A proline in a short helix is the most distinctive residue of this site on a bacterial BON domain-containing protein. Near it lie a strand and several acidic side chains, and the binder set against them was an antibody Fv. All structures and binding effects here were computationally predicted, not measured in a laboratory.

Target: MIYQIRIKGHLGPQWTEWFEDLTITVEENGDMLLTGPVVDQAALHGLLKKVRDLGMPLLSVNCVEPGLADVSEVNPPNQSVS

Starting design: VH: QVQLQESGPGLVKPSETLSLTCTVSGGSISSPIYQWGWIRQPPGKGLEWIGSITYKGRTKYNPSLKSRVTISVDTSKNQFSLKMNSMTAADTAVYYCARSPRNLIFKSRDFGGDLDDYWGQGTLVTVSS VL: QSALTQPPSVSGAPGQRVAISCTGSSAKVGRYSPVHWYQQLPRTAPKLLIYGNSVRPSGVPDRFSGSQSGTSASLVITGLQPEDEADYFCQSTDLYTRRWVFGTGTKVTVL

Numbering is sequential along each chain. H: and L: mark the binder's heavy and light chains, and unprefixed residues belong to the target.

At the start, CDR-H3 paired with the target strand through backbone hydrogen bonds to I24 and V26. CDR-H1 lay against the helix around P13, CDR-H2 faced E17, E20 and D21, and the light chain covered I2, T35, V64 and P66. Each step was compared with the working design, the best one up to that point.

The first mutation, L:S26T in CDR-L1, was predicted to be tolerated, with no real gain. Serine had rested on P66, whereas the branched threonine only grazed it, and L:L95 also lost touch with that proline. These contacts seemed to matter little, and serine stayed.

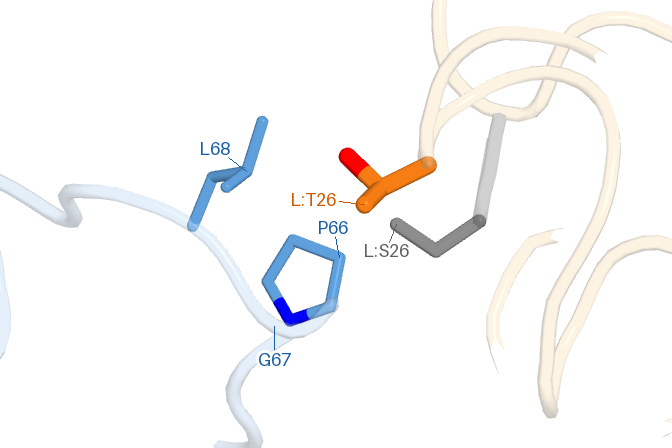
L:S26T beside P66, G67 and L68, with the old side chain in gray, the new one in orange and target residues in blue. Dashes in these pictures mark polar contacts in a single prediction; the text goes by what most predictions agree on, which may be fewer bonds.

L:L95I in CDR-L3 scored level with the working design. Leucine had touched I2 and P66; isoleucine kept only I2, while L:Y32 picked up Q4. A similarly sized hydrophobe apparently served as well, and the mutation was not kept.

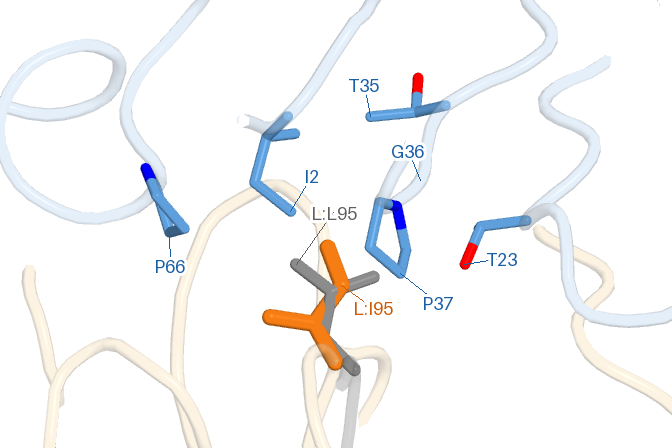
L:L95I among I2, T23, T35, G36, P37 and P66.

H:Y55R and H:L104F together were predicted to be advantageous. In CDR-H2, the tyrosine had made no consistent contact, but arginine formed a salt bridge with E17. In CDR-H3, phenylalanine added P13 and V26 to the leucine's contacts with T16 and I24. Either charge pairing or wider packing could have explained the gain, and both mutations entered the working design.

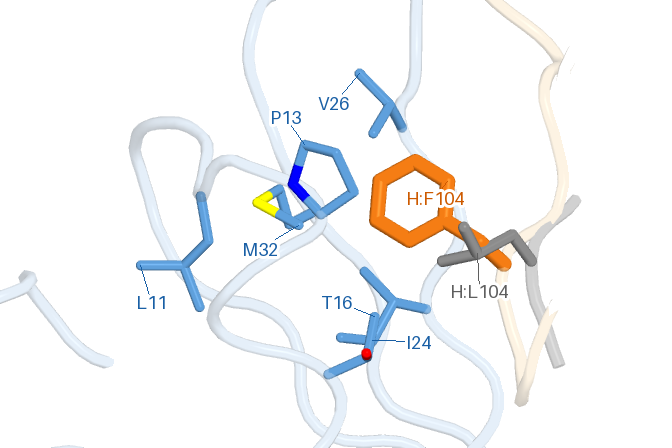
H:L104F with L11, P13, T16, I24, V26 and M32.

With L:Y32N in CDR-L1, predicted binding was essentially unchanged. The tyrosine had spread across T35, V64 and P66. Asparagine retained T35 and hydrogen-bonded to Q4 as the binder shifted position. The polar bond may have offset the lost packing, but tyrosine was retained.

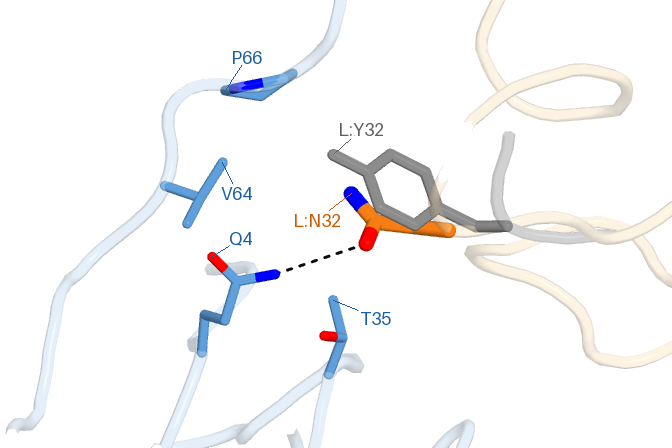
L:Y32N near Q4, T35, V64 and P66.

The reversion H:F104L scored above the working design and was carried forward. Leucine touched only I24, giving up the ring's contacts with P13, T16 and V26. Elsewhere, H:F111 reached N29 and G30, and L:R98 reached P37, so the smaller residue may have let the binder settle better. H:Y55R was now the only difference from the start, which credited the earlier gain to the arginine.

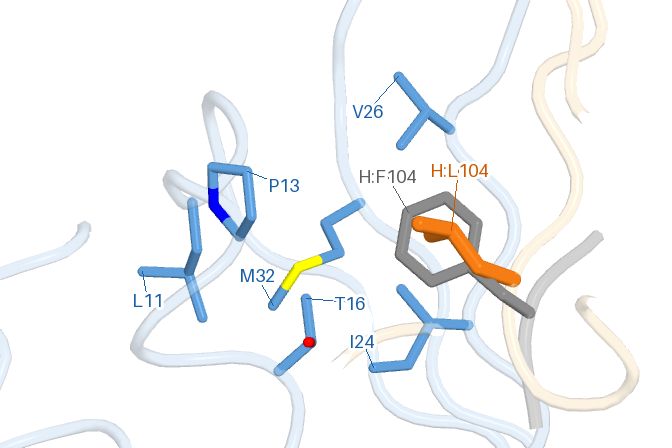
H:F104L with L11, P13, T16, I24, V26 and M32.

Combining H:P32W with H:F106M was predicted to be damaging. Tryptophan in CDR-H1 kept the proline's contacts with Q14 and E17 and added P13, which H:I33 lost. Methionine in CDR-H3 lay on V26 as phenylalanine had. The large ring may have crowded its neighbour, but the two effects could not be separated, and neither mutation was kept.

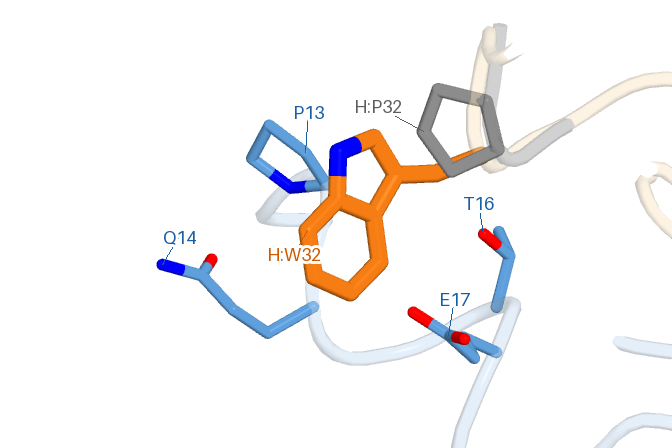
H:P32W against P13, Q14, T16 and E17.

H:I33M and L:S26L together made little predicted difference. Methionine took over the isoleucine's packing on P13, and leucine extended beyond the serine's P66 contact to G67 and V71. Covering more of this target loop brought no evident benefit, so the working design stood.

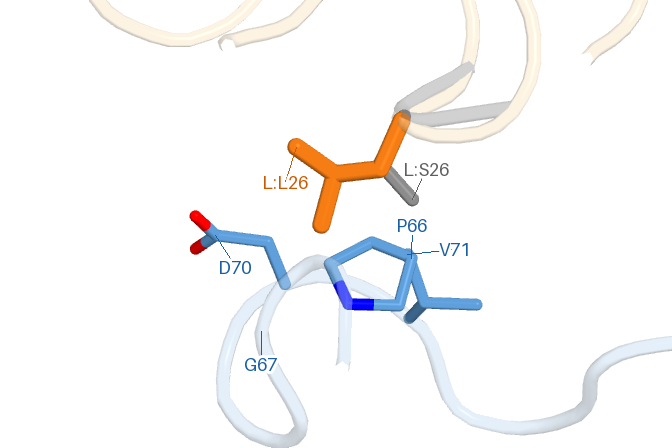
L:S26L near P66, G67, D70 and V71, with the old binder superimposed on the new pose.

H:S108A in CDR-H3 gave a design expected to be a weaker binder, and was discarded. Alanine touched E28 just as serine had, but the salt bridge from H:K56 to E17 disappeared, as did the contacts of H:F111 with N29 and L:Y32 with Q4. A hydroxyl may suit this acidic neighbour or help shape the loop; the local contacts alone did not explain the loss.

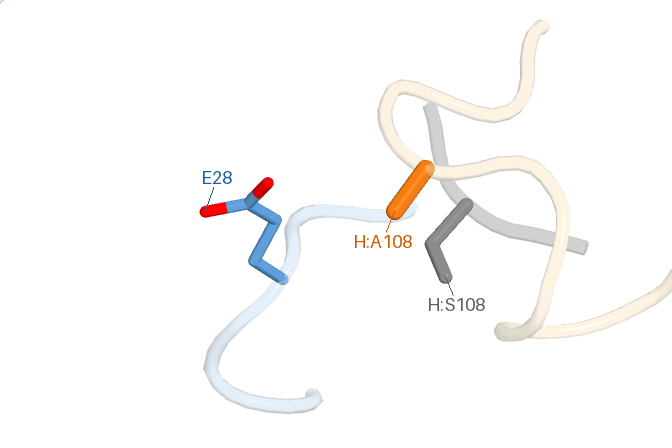
H:S108A next to E28.

H:R102Y, also in CDR-H3, scored far below the working design. The arginine had no persistent target contact at this stage. Tyrosine packed against E20, but the binder moved, H:K60 lost its salt bridge to D21, and H:F111 left H10 and V26. Arginine, which stayed, may have supported the loop or supplied useful positive charge near the acidic patch.

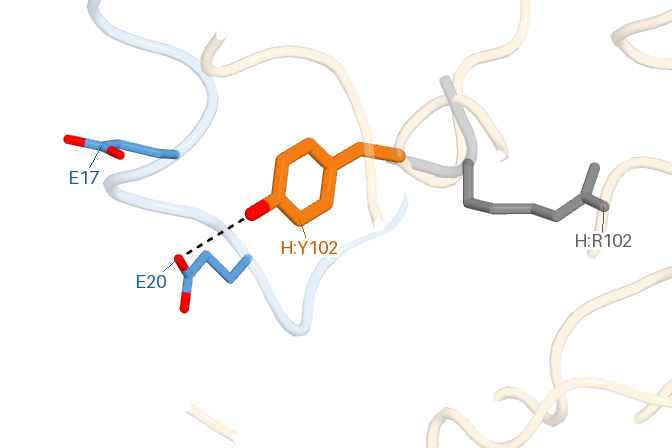
H:R102Y near E17 and E20.

A stronger binder was expected from H:G113Y. Glycine at this CDR-H3 position had made no regular contact, whereas tyrosine packed on P13, with no other contact changes of note. Aromatic rings stack well against proline, which plausibly accounted for the gain. The mutation joined the working design.

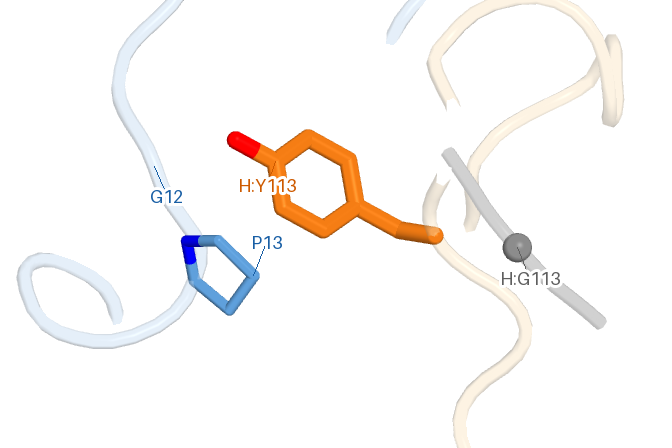
H:G113Y beside G12 and P13.

The pair H:I105E and H:F111Y was predicted to be severely damaging and was dropped. Isoleucine had made backbone hydrogen bonds with I24 and V26; glutamate merely leaned on T23 and T25. Phenylalanine had nestled among H10, V26, E28 and G30, while tyrosine found no stable contact. An extra negative charge near an acidic surface, a hydroxyl with no room, or both could have been responsible.

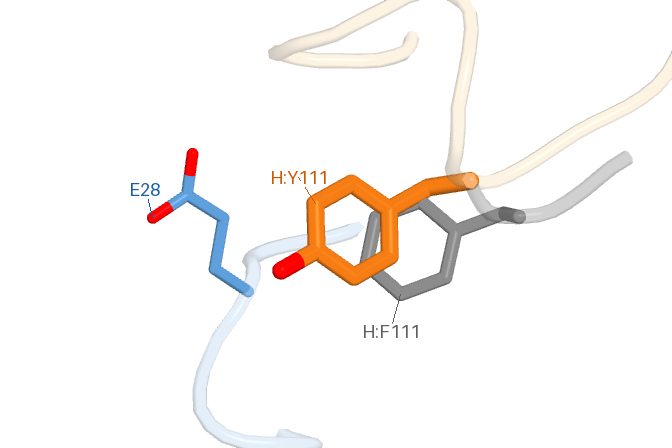
H:F111Y near E28, with the old binder overlaid on the new pose.

H:F106P with L:Y32P scored below the working design, and neither was adopted. The heavy-chain proline lost the phenylalanine's hold on P13 and V26. The light-chain proline touched T35 and A69 but gave up Q4, V64 and P66. Both mutations removed aromatic surface and constrained the backbone, so either could have caused the drop.

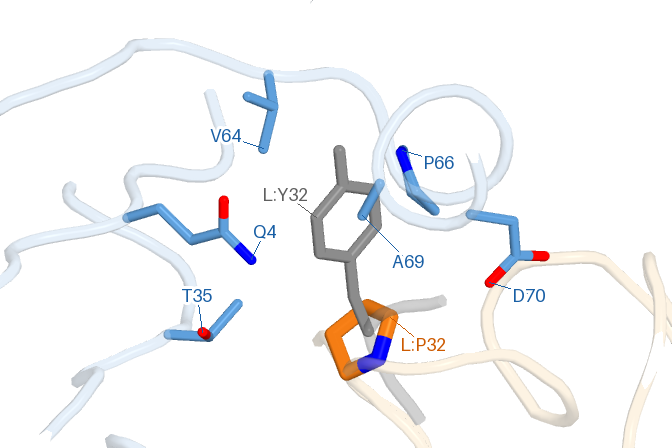
L:Y32P with Q4, T35, V64, P66, A69 and D70.

H:F111L plus L:Y32F was expected to make a much weaker binder and was set aside. Leucine touched E27 and E28, losing the ring's contacts with H10, V26 and G30. The light-chain phenylalanine preserved all the tyrosine's packing except Q4. Since asparagine had earlier been tolerated in place of L:Y32, H:F111L was the likelier cause, though it was not tested alone.

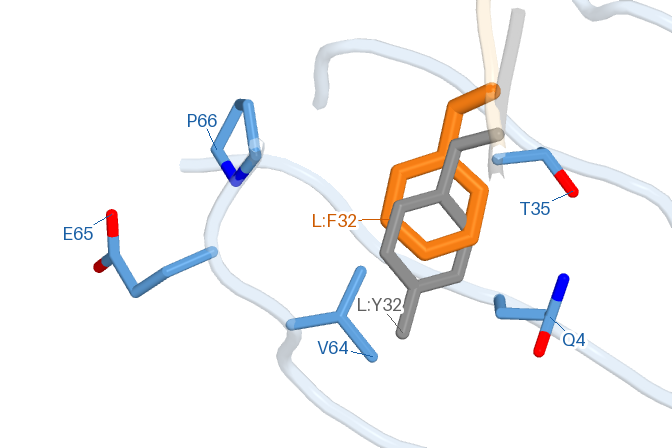
L:Y32F with Q4, T35, V64, E65 and P66.

On its own, H:I105G scored far below the working design. The backbone bonds to I24 and V26 gave way to a faint brush with I24 and T25. The binder shifted, and H:N103 lost its own backbone bond to I24. Branched isoleucine favors an extended strand, so flexible glycine probably undermined the pairing. Isoleucine remained.

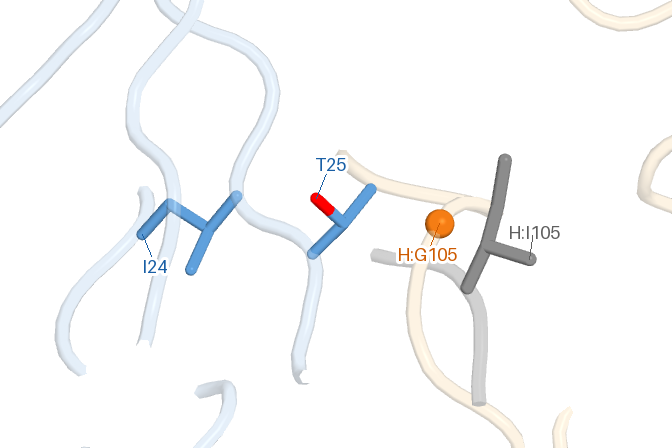
H:I105G beside I24 and T25, with the old binder placed on the new pose.

For L:Y96R in CDR-L3, the predicted damage was large. Arginine kept the tyrosine's contacts with I2 and P66 and added a salt bridge to E65, but L:Y32 came off V64 and P66. The ring presumably fitted this nonpolar patch and supported its neighbours better than a charged chain could, and it was retained.

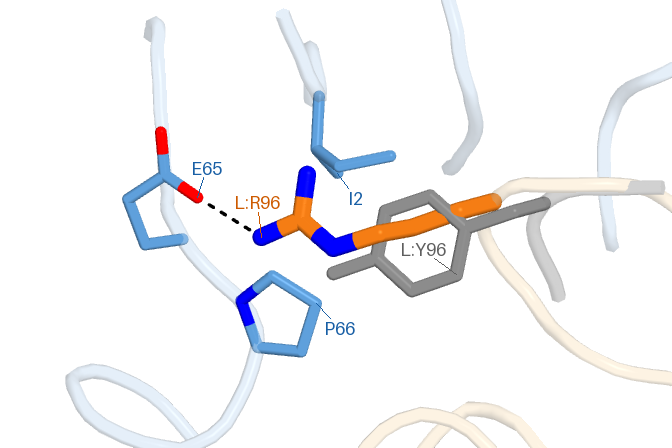
L:Y96R with I2, E65 and P66.

H:Y113R together with L:Y96A also fell far below the working design in the predictions. Arginine lost the tyrosine's contact with P13, and alanine gave up I2 and P66 for a glancing touch on P37. L:Y32 and L:L95 left P66 too. The loss fitted the earlier results at both positions, though it could not be divided between them, and both tyrosines stayed.

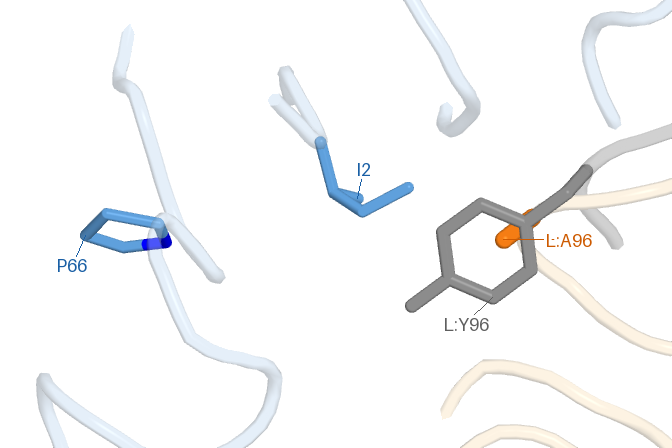
L:Y96A near I2 and P66.

L:L95Q was predicted to be strongly damaging and was not kept. Where leucine had packed on I2 and P66, glutamine scarcely reached I2 and P37. The binder changed position, with L:S26 leaving P66 and L:Y32 leaving V64 and P66. Given that isoleucine had been tolerated, this position appeared to need a hydrophobic side chain against I2.

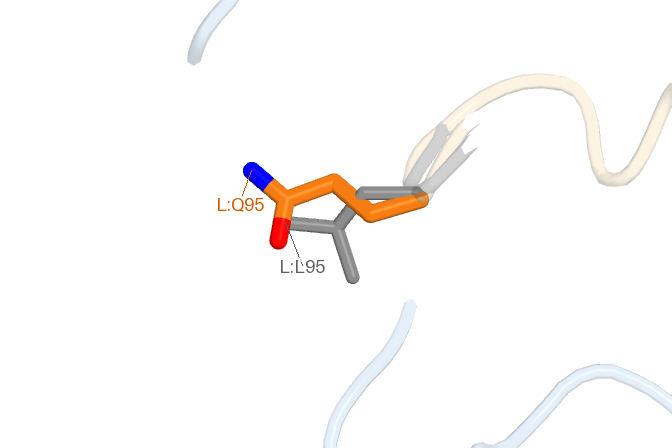
L:L95Q, with the old binder aligned to the new pose and no target residue close enough to draw.

The best design overall carried H:Y55R and H:G113Y. It was predicted to be a much stronger binder than the start, with a confidently modelled interface.

Final design: VH: QVQLQESGPGLVKPSETLSLTCTVSGGSISSPIYQWGWIRQPPGKGLEWIGSITRKGRTKYNPSLKSRVTISVDTSKNQFSLKMNSMTAADTAVYYCARSPRNLIFKSRDFGYDLDDYWGQGTLVTVSS VL: QSALTQPPSVSGAPGQRVAISCTGSSAKVGRYSPVHWYQQLPRTAPKLLIYGNSVRPSGVPDRFSGSQSGTSASLVITGLQPEDEADYFCQSTDLYTRRWVFGTGTKVTVL

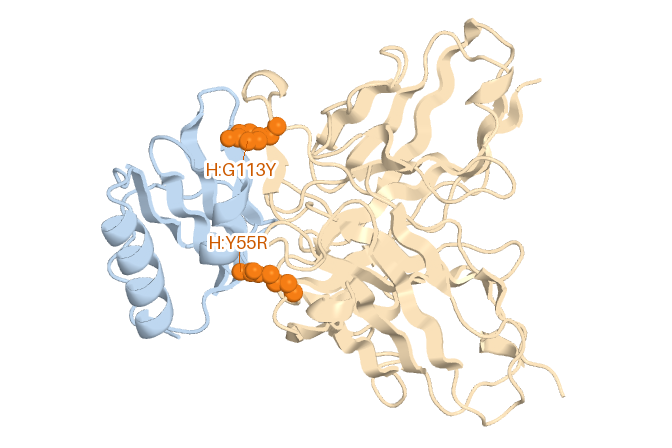
The whole final complex, with the target in pale blue, the binder in pale orange and the side chains that differ from the start as orange spheres.

For this target, the predictions favored an intact backbone pairing of H:N103, H:I105 and H:K107 with I24 and V26, with a strand-forming residue at H:105. They favored leucine over phenylalanine at H:104 and a tyrosine at H:113 against P13. Phenylalanines at H:106 and H:111 also appeared to suit the surface around V26, although they were changed only alongside other mutations. The acidic patch suited positive charge, with H:R55 paired to E17 and H:R58 and H:K60 to D21. H:R102 and H:S108 were best left in place despite their sparse contacts.

On the light chain, the predictions favored an aliphatic residue at L:95 and tyrosine at L:96 over I2 and P66, while L:26 and, in one single mutation, L:32 allowed some variation. The changes to avoid were those that loosened the paired strand, removed the rings at the core of the interface, or put polar or charged side chains on the I2 patch, even when they offered a new salt bridge.